The binder covered a surface of the flagellar assembly factor FliW made of short helices, a strand and the loops around them, where aromatic and aliphatic side chains lay among many acidic ones. All the complexes described here were modeled, and the binding outcomes are predictions drawn from them rather than measurements.

The target sequence was: MELQTSRFGTITVEEDMIYSFSNGIPGFEGENSFILISPEEDKPLSYLQSVNNGDLAFIITDPFVFYPEYDFELPESAIADLEIESVDQVIIQSIISINGDMEAATMNLIAPIVINTNNRVGKQVVLGNVSYTTKHPLFALADK

The starting design, an 82-residue minibinder, was: EHLRMSAEGYYAAIEEALEKRYGKARGKKIFRVWHLKFQMALAISRYERLAASLDGKERRKLKAEYGAKLKVLIDQLDAVLQ

A model of the two together, with the target as the first chain:
Amino acid sequence: MELQTSRFGTITVEEDMIYSFSNGIPGFEGENSFILISPEEDKPLSYLQSVNNGDLAFIITDPFVFYPEYDFELPESAIADLEIESVDQVIIQSIISINGDMEAATMNLIAPIVINTNNRVGKQVVLGNVSYTTKHPLFALADK
Amino acid sequence: EHLRMSAEGYYAAIEEALEKRYGKARGKKIFRVWHLKFQMALAISRYERLAASLDGKERRKLKAEYGAKLKVLIDQLDAVLQ
Repeated sequence: MELQTSRFGTITVEEDMIYSFSNGIPGFEGENSFILISPEEDKPLSYLQSVNNGDLAFIITDPFVFYPEYDFELPESAIADLEIESVDQVIIQSIISINGDMEAATMNLIAPIVINTNNRVGKQVVLGNVSYTTKHPLFALADK
Repeated sequence: EHLRMSAEGYYAAIEEALEKRYGKARGKKIFRVWHLKFQMALAISRYERLAASLDGKERRKLKAEYGAKLKVLIDQLDAVLQ
């Protein structure tokens, strides 16, 4: 099928590209189908694009490259909901908030996007008992 | 049951999946090239963002720092592609 998007124009979506988010994403609970778009292979950013709302895409990235000490346990409820059987089925992405410009861009480390690639099911998982927040700097300004 | 996610475990799992799909040697090479290219892209992006607000001595110092980091990554990538 063809999807009209604000950011990428018209894209062709095949059924095997679609990730199911049965509970949506917090604040967007009605958006249950997404695709992953990586428009520039030499850039560290990707997009989680809604299939049913062409105006909705989340900017995402690999949090472990930005914060190598990022470390958490997936809750049992998330493992059950996503039907995860092993780590090699799992993709972890963090949503980025631009906040007006890239200088103020932040990464949500307390609530990662977790995807099981085997069944193409995803969920935004809120972590418990961690010190992470929704606003970790994408680019550190601590050169001093 | 809980599943622990860390950078080491996460990347080991990705490498293992590539090794299963493409064979041990080729899968390991594909993983290493991908990971190095991502790190290089990130280093370039960080330099460009930070440098935009600097000039003079501070900009040259930052350029030297990121140039050295990038050189290490380039040398590692060249070694993998041999």

Each trial made one or more substitutions in the reference, meaning the best binder up to that point, and was compared with it. The first reference was the starting design, which could not be placed on FliW with confidence.

## Trial 1: A43L

A43L, in the binder's second helix, did not appreciably move predicted binding. Neither the alanine nor the larger leucine gave a reliable complex, so there were no contacts to interpret. The starting design remained the reference.

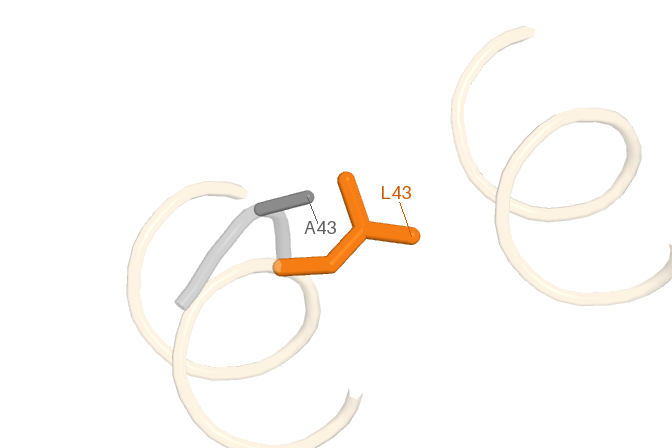
A43L, with the old side chain gray and the new one orange; target residues, blue in the close-ups, are too distant to appear here. Here and below, any dashes link polar atoms that lie close in one sampled model; the text follows the consensus of the predictions, so the two can differ.

## Trial 2: R4H

Taken on its own, R4H appeared neutral for predicted binding. It replaced a long, positive side chain in the binder's N-terminal loop with a shorter, mostly uncharged ring. The binder's placement stayed uncertain, and the substitution was not kept.

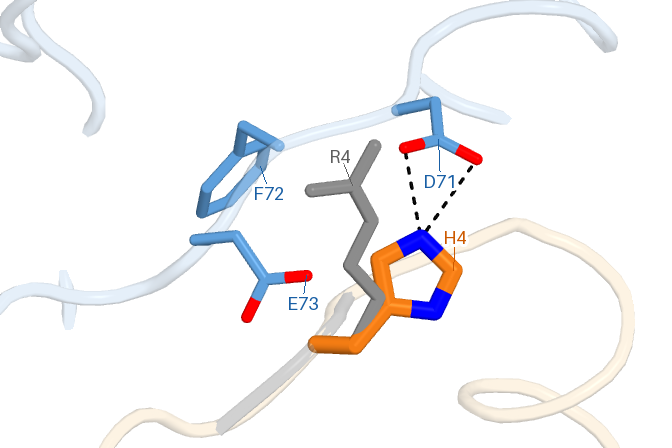
R4H, with target Asp71, Phe72 and Glu73.

## Trial 3: L3R and M5R

L3R and M5R were modeled together and appeared to impair binding. Both put positive charge in place of hydrophobic side chains in the N-terminal loop. This may have removed surface suited to burial, but neither design offered a dependable pose to support that explanation. The pair was dropped.

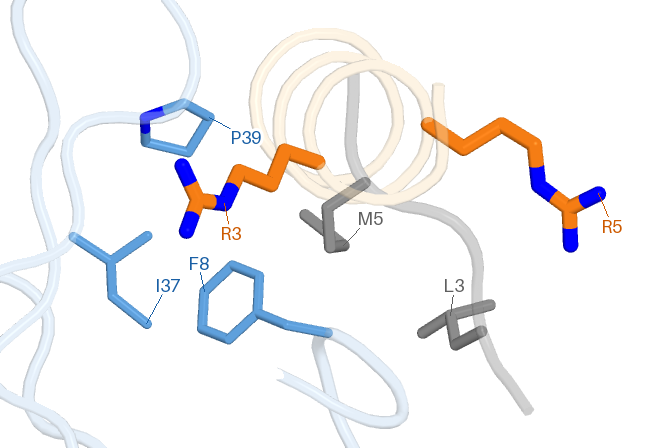
L3R and M5R, with the old binder laid onto the new pose beside target Phe8, Ile37 and Pro39.

## Trial 4: A13G

A13G, in the first helix, improved predicted binding and became the reference. The binder now adopted a well-defined pose, in which its Gly13 just grazed target Val87 and Asp88. Glycine usually costs a helix some stability, so the gain suggested that this part of the helix approached FliW too closely to accommodate even a methyl group comfortably.

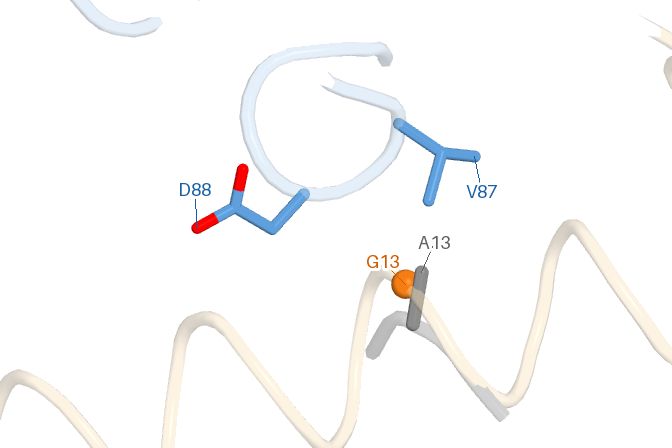
A13G, with target Val87 and Asp88.

## Trial 5: G9I, Y10A and Y66A

Taken together, G9I, Y10A and Y66A were predicted to disfavor binding strongly. The defined pose disappeared, and the set was discarded.

In the reference's first helix, Tyr10 had packed against target Phe64, Ile91 and Ile92 and hydrogen-bonded to the Ile92 backbone. Alanine could supply neither the ring nor the hydroxyl. Binder Gly9 had only brushed target Val87, and binder Tyr66, in the third helix, had no consistent contact. Losing Tyr10 was therefore a plausible cause, although crowding at position 9 or a disturbed fold could have contributed.

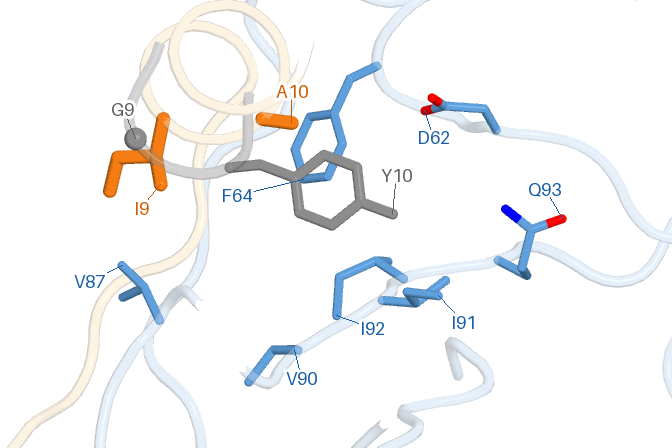
Y10A and G9I, with target residues including Phe64, Val87, Ile91 and Ile92.

## Trial 6: K37I and K69F

The modeled changes here were K37I and K69F, and they appeared to impair binding severely. Binder Lys37, in the second helix, had formed a salt bridge with target Glu41 that isoleucine could not reproduce. Binder Lys69, in the third helix, had no lasting partner on FliW. Removing positive charge may have weakened attraction to the acidic target, but the variant had no reliable pose and the substitutions were not separated. Neither was kept.

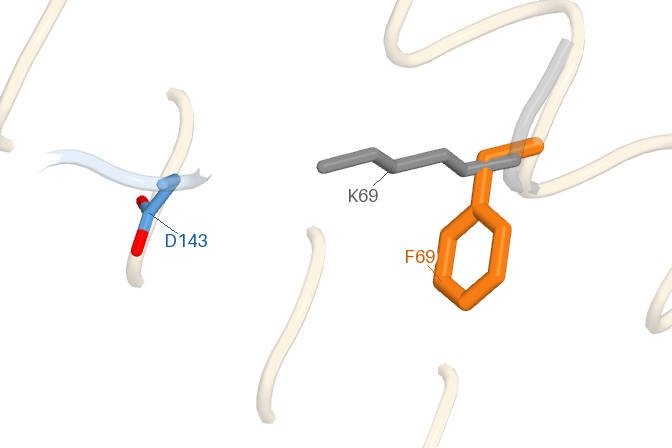
K69F near target Asp143, with the variant laid onto the earlier design's pose.

## Trial 7: E1Q and F38L

E1Q with F38L greatly improved predicted binding, and both entered the reference. At the binder's N-terminus, glutamine skimmed target Glu76 and Ile79 just as glutamate had. In the second helix, binder Leu38 retained the phenylalanine's packing against target Asp62 and Val65 but gave up Pro44. Elsewhere, binder Ala7 gained contact with target Pro68.

Removing a negative charge near target Glu76 may have eased repulsion, while the smaller leucine may have let the helices settle better. The trial could not apportion the credit.

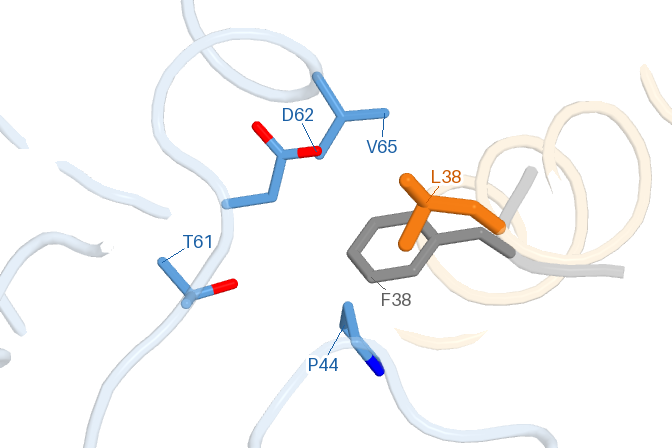
F38L, with target Pro44, Thr61, Asp62 and Val65.

## Trial 8: R49V

On its own, R49V appeared to favor binding in the model, and it was carried forward. Binder Arg49, in the second helix, had rested against target Met102 and Phe139. Valine kept those contacts and added target Glu103. A compact hydrophobic side chain probably suited the methionine and aromatic ring better than a long, charged one that is costly to remove from water.

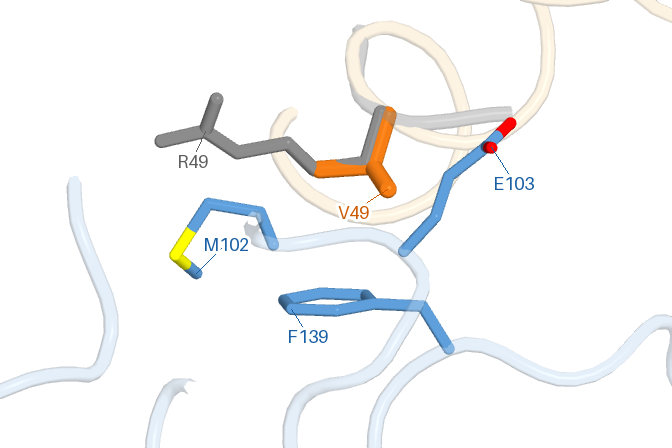
R49V, with target Met102, Glu103 and Phe139.

## Trial 9: R4H, G13I and K20H

Modeled as a set, R4H, G13I and K20H appeared to weaken binding sharply and were rejected. Binder His4 exchanged the arginine's salt bridge to target Asp71 for a hydrogen bond, and packed against Asp71 and Glu73. In the first helix, binder His20 lost the lysine's salt bridge to target Asp88.

Binder Ile13 pressed against target Val87 and Asp88, while binder Met5 lost contact with the former and binder Glu16 with the latter. Binder Leu3 did gain target Ile79. The pattern suggested that bulk at position 13 displaced nearby contacts, consistent with trial 4, although the lost salt bridges could also have mattered.

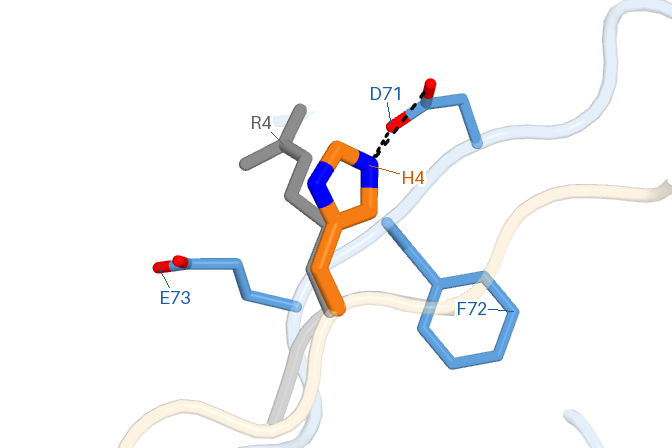
R4H, with target Asp71, Phe72 and Glu73.

## Trial 10: R4D, G9R and E16R

R4D, G9R and E16R scarcely shifted predicted binding, so the reference stood. Binder Asp4 forfeited the salt bridge to target Asp71 and sat near the like-charged Glu73. Conversely, binder Arg16 removed a like-charge pairing with target Asp88 while still packing against it. Binder Arg9, like the glycine, hardly reached target Val87. Binder Met5 and Ser45 lost their packing against target Ile92 and Phe139, respectively. Gains and losses may have canceled, or each may have been small.

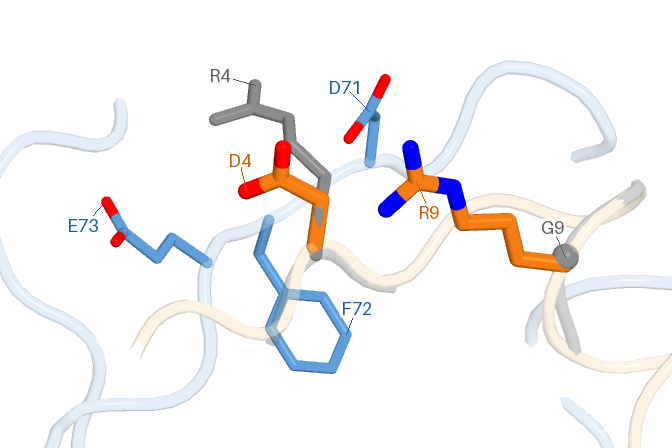
R4D and G9R, with target Asp71, Phe72 and Glu73.

## Trial 11: S6F and A41I

In combination, S6F and A41I were predicted to disfavor binding heavily, leaving no trustworthy pose. Binder Ser6, just before the first helix, had made glancing contact with target Phe64, Tyr70 and Asp71. Binder Ala41, in the second helix, had fitted against the target loop at Asp42, Lys43 and Pro44. Both replacements were much larger, so crowding at either site was a reasonable inference. The smaller residues stayed.

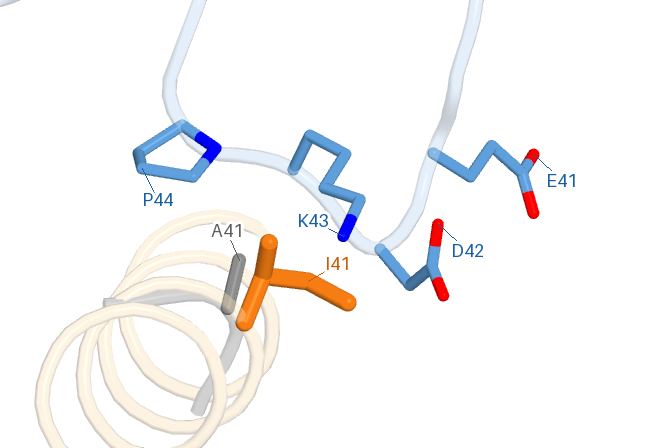
A41I, with the variant laid onto the earlier design's pose beside target Glu41, Asp42, Lys43 and Pro44.

## Trial 12: Y10I

Y10I was modeled alone and appeared to impair binding greatly, so tyrosine was retained. Isoleucine still met target Phe64 and Ile92, but traded Ile91 for Val90 and lost the hydrogen bond to the Ile92 backbone.

Nearby contacts shifted too. Binder Leu3 moved from target Leu74 to Ile79 and Ile84, binder Met5 moved from target Val87 to Leu74, and binder Ala17 left target Asp88. Hydrophobicity alone thus seemed insufficient at position 10, which probably needed the tyrosine's reach, flat ring or hydroxyl. The same reading fitted the alanine in trial 5.

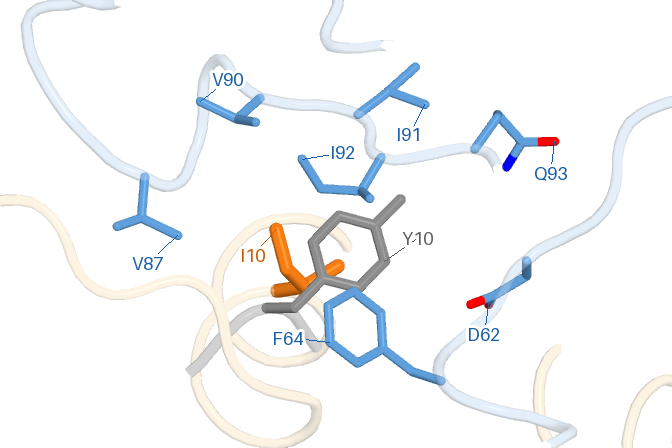
Y10I, with target residues including Phe64, Val90, Ile91 and Ile92.

## Trial 13: E16M, L42A and S45L

E16M, L42A and S45L improved predicted binding and together formed the new reference. Binder Met16 kept the packing against target Asp88 without the glutamate's repelling charge. In the second helix, binder Ala42 still touched target Val65 and Phe66, and binder Leu45 took over the serine's contacts with target Pro44 and Phe139. Binder Ala41 lost target Asp42.

Since the substituted positions kept their partners, the gain probably came from better-matched chemistry. Less repulsion, less crowding and more buried nonpolar surface were all candidates, but none was isolated.

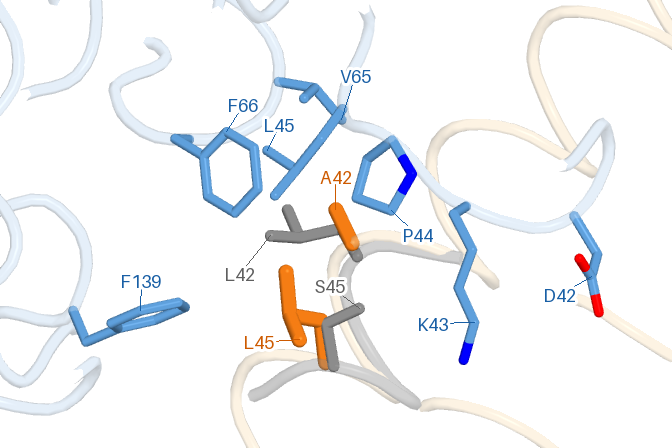
S45L and L42A, with target residues including Pro44, Val65, Phe66 and Phe139.

## Trial 14: H2D, A7F and L38R

Taken as a group, H2D, A7F and L38R appeared to disfavor computed binding and were not adopted. Binder His2 had packed against and hydrogen-bonded to target Glu73, whereas aspartate held no stable contact. Binder Phe7 added target Pro68 to the alanine's contact with Phe64. Binder Arg38 formed a salt bridge with target Asp62 but lost Val65. Elsewhere, binder Arg4 gained target Glu73, and binder Ala41 lost target Pro44. The new contacts, salt bridge included, apparently failed to repay what was given up.

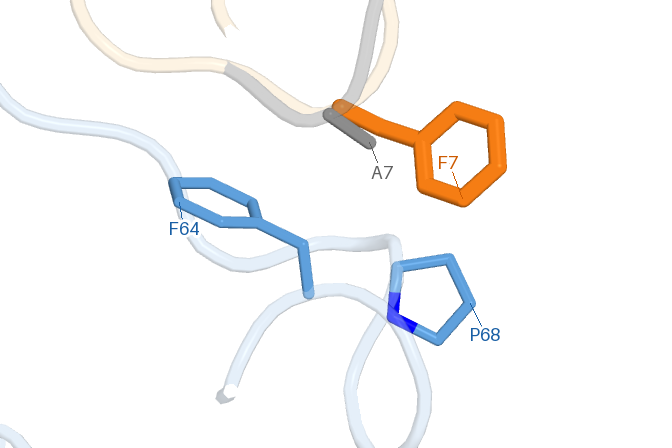
A7F, with target Phe64 and Pro68.

## Trial 15: M5F

The modeled substitution was M5F, and it appeared to leave binding essentially unaffected. Binder Phe5 preserved the backbone hydrogen bond with target Phe72 and the packing against Phe72, Val87 and Ile92, and also reached Leu74 and Val90. However, binder Leu3 lost its packing against target Leu74, and binder Arg46 lost its hydrogen bond to the target Phe66 backbone. These losses may have offset the added packing. Methionine stayed in the reference.

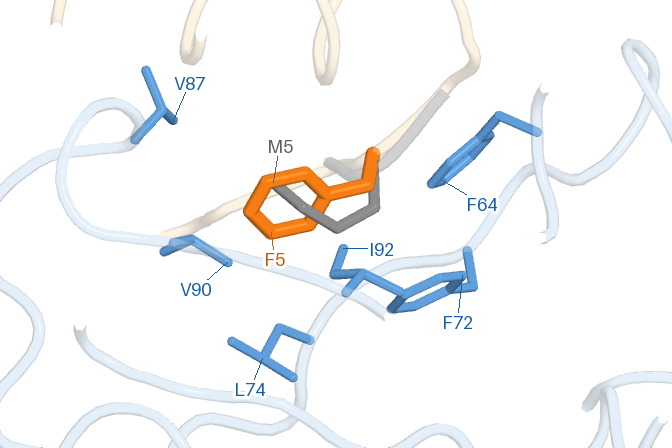
M5F, with target residues including Phe72, Leu74, Val87, Val90 and Ile92.

## Trial 16: M5L

M5L made little difference to predicted binding and was not kept. Leucine lost the methionine's contact with target Val87, but still lay against Phe72 and Ile92 and kept the backbone hydrogen bond to Phe72. Position 5 seemed to accept several hydrophobic shapes, perhaps because that bond required no particular side chain.

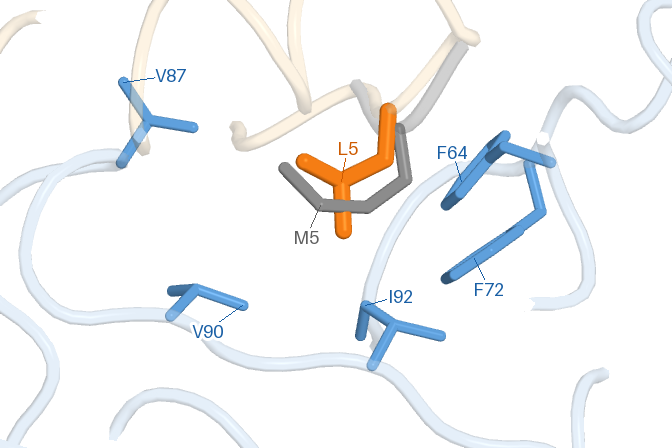
M5L, with target Phe64, Phe72, Val87, Val90 and Ile92.

## Trial 17: Q1N, M5L and R46E

Together, Q1N, M5L and R46E appeared neutral for predicted binding, leaving the reference unchanged. Binder Gln1 had by now formed a hydrogen bond to the target Ile84 backbone, whereas the shorter asparagine only brushed Glu76 and Ile79. Binder Leu5 behaved as in trial 16. In the second helix, binder Glu46 lost the arginine's hydrogen bonds to the backbones of target Phe66 and Ala140 but stayed against Phe139. The contacts did not explain why these losses cost so little.

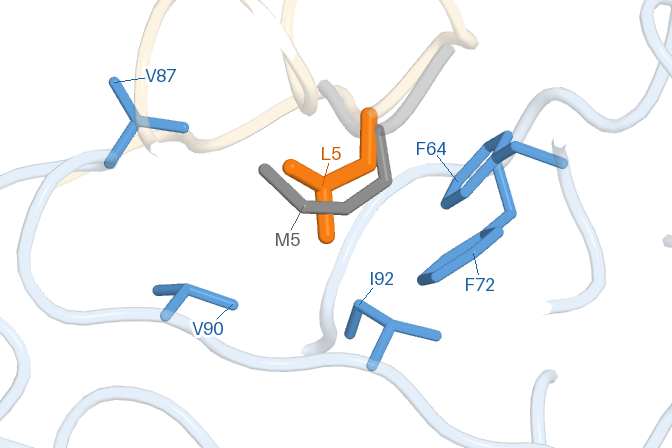
M5L in the combined variant, with target Phe64, Phe72, Val87, Val90 and Ile92.

## The final design

The best design was the reference set in trial 13, carrying E1Q, A13G, E16M, F38L, L42A, S45L and R49V. It was predicted to bind far better than the start, through a confidently modeled interface.

Its sequence was: QHLRMSAEGYYAGIEMALEKRYGKARGKKIFRVWHLKLQMAAAILRYEVLAASLDGKERRKLKAEYGAKLKVLIDQLDAVLQ

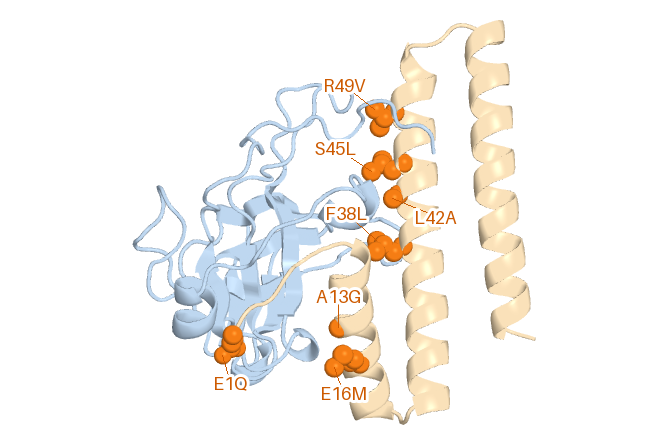
The final complex, with FliW pale blue, the binder pale orange and the side chains that differ from the start as orange spheres.

On the binder's first helix, the predictions most clearly favored tyrosine at position 10, against target Phe64, Ile91 and Ile92, and glycine at position 13, beside target Val87 and Asp88. The binder's N-terminal loop paired its backbone with target Phe72 and Leu74 and was best left hydrophobic at positions 3 and 5, with methionine, leucine and phenylalanine about equal at 5.

On the second helix, the predictions favored valine over arginine at position 49, against target Met102 and Phe139. Evidence from combined substitutions also pointed to leucines at 38 and 45 and small alanines at 41 and 42, along with uncharged residues at binder positions 1 and 16, near target carboxylates.

The predictions argued against replacing binder Tyr10 or enlarging Gly13. Less certainly, they argued against adding bulk at positions 6 and 41, placing charge at 3, 5 and 38, or removing binder His2, Lys20 and Lys37, which met acidic target residues. Overall, they favored side chains matched in size and polarity to the local surface over simply adding contacts.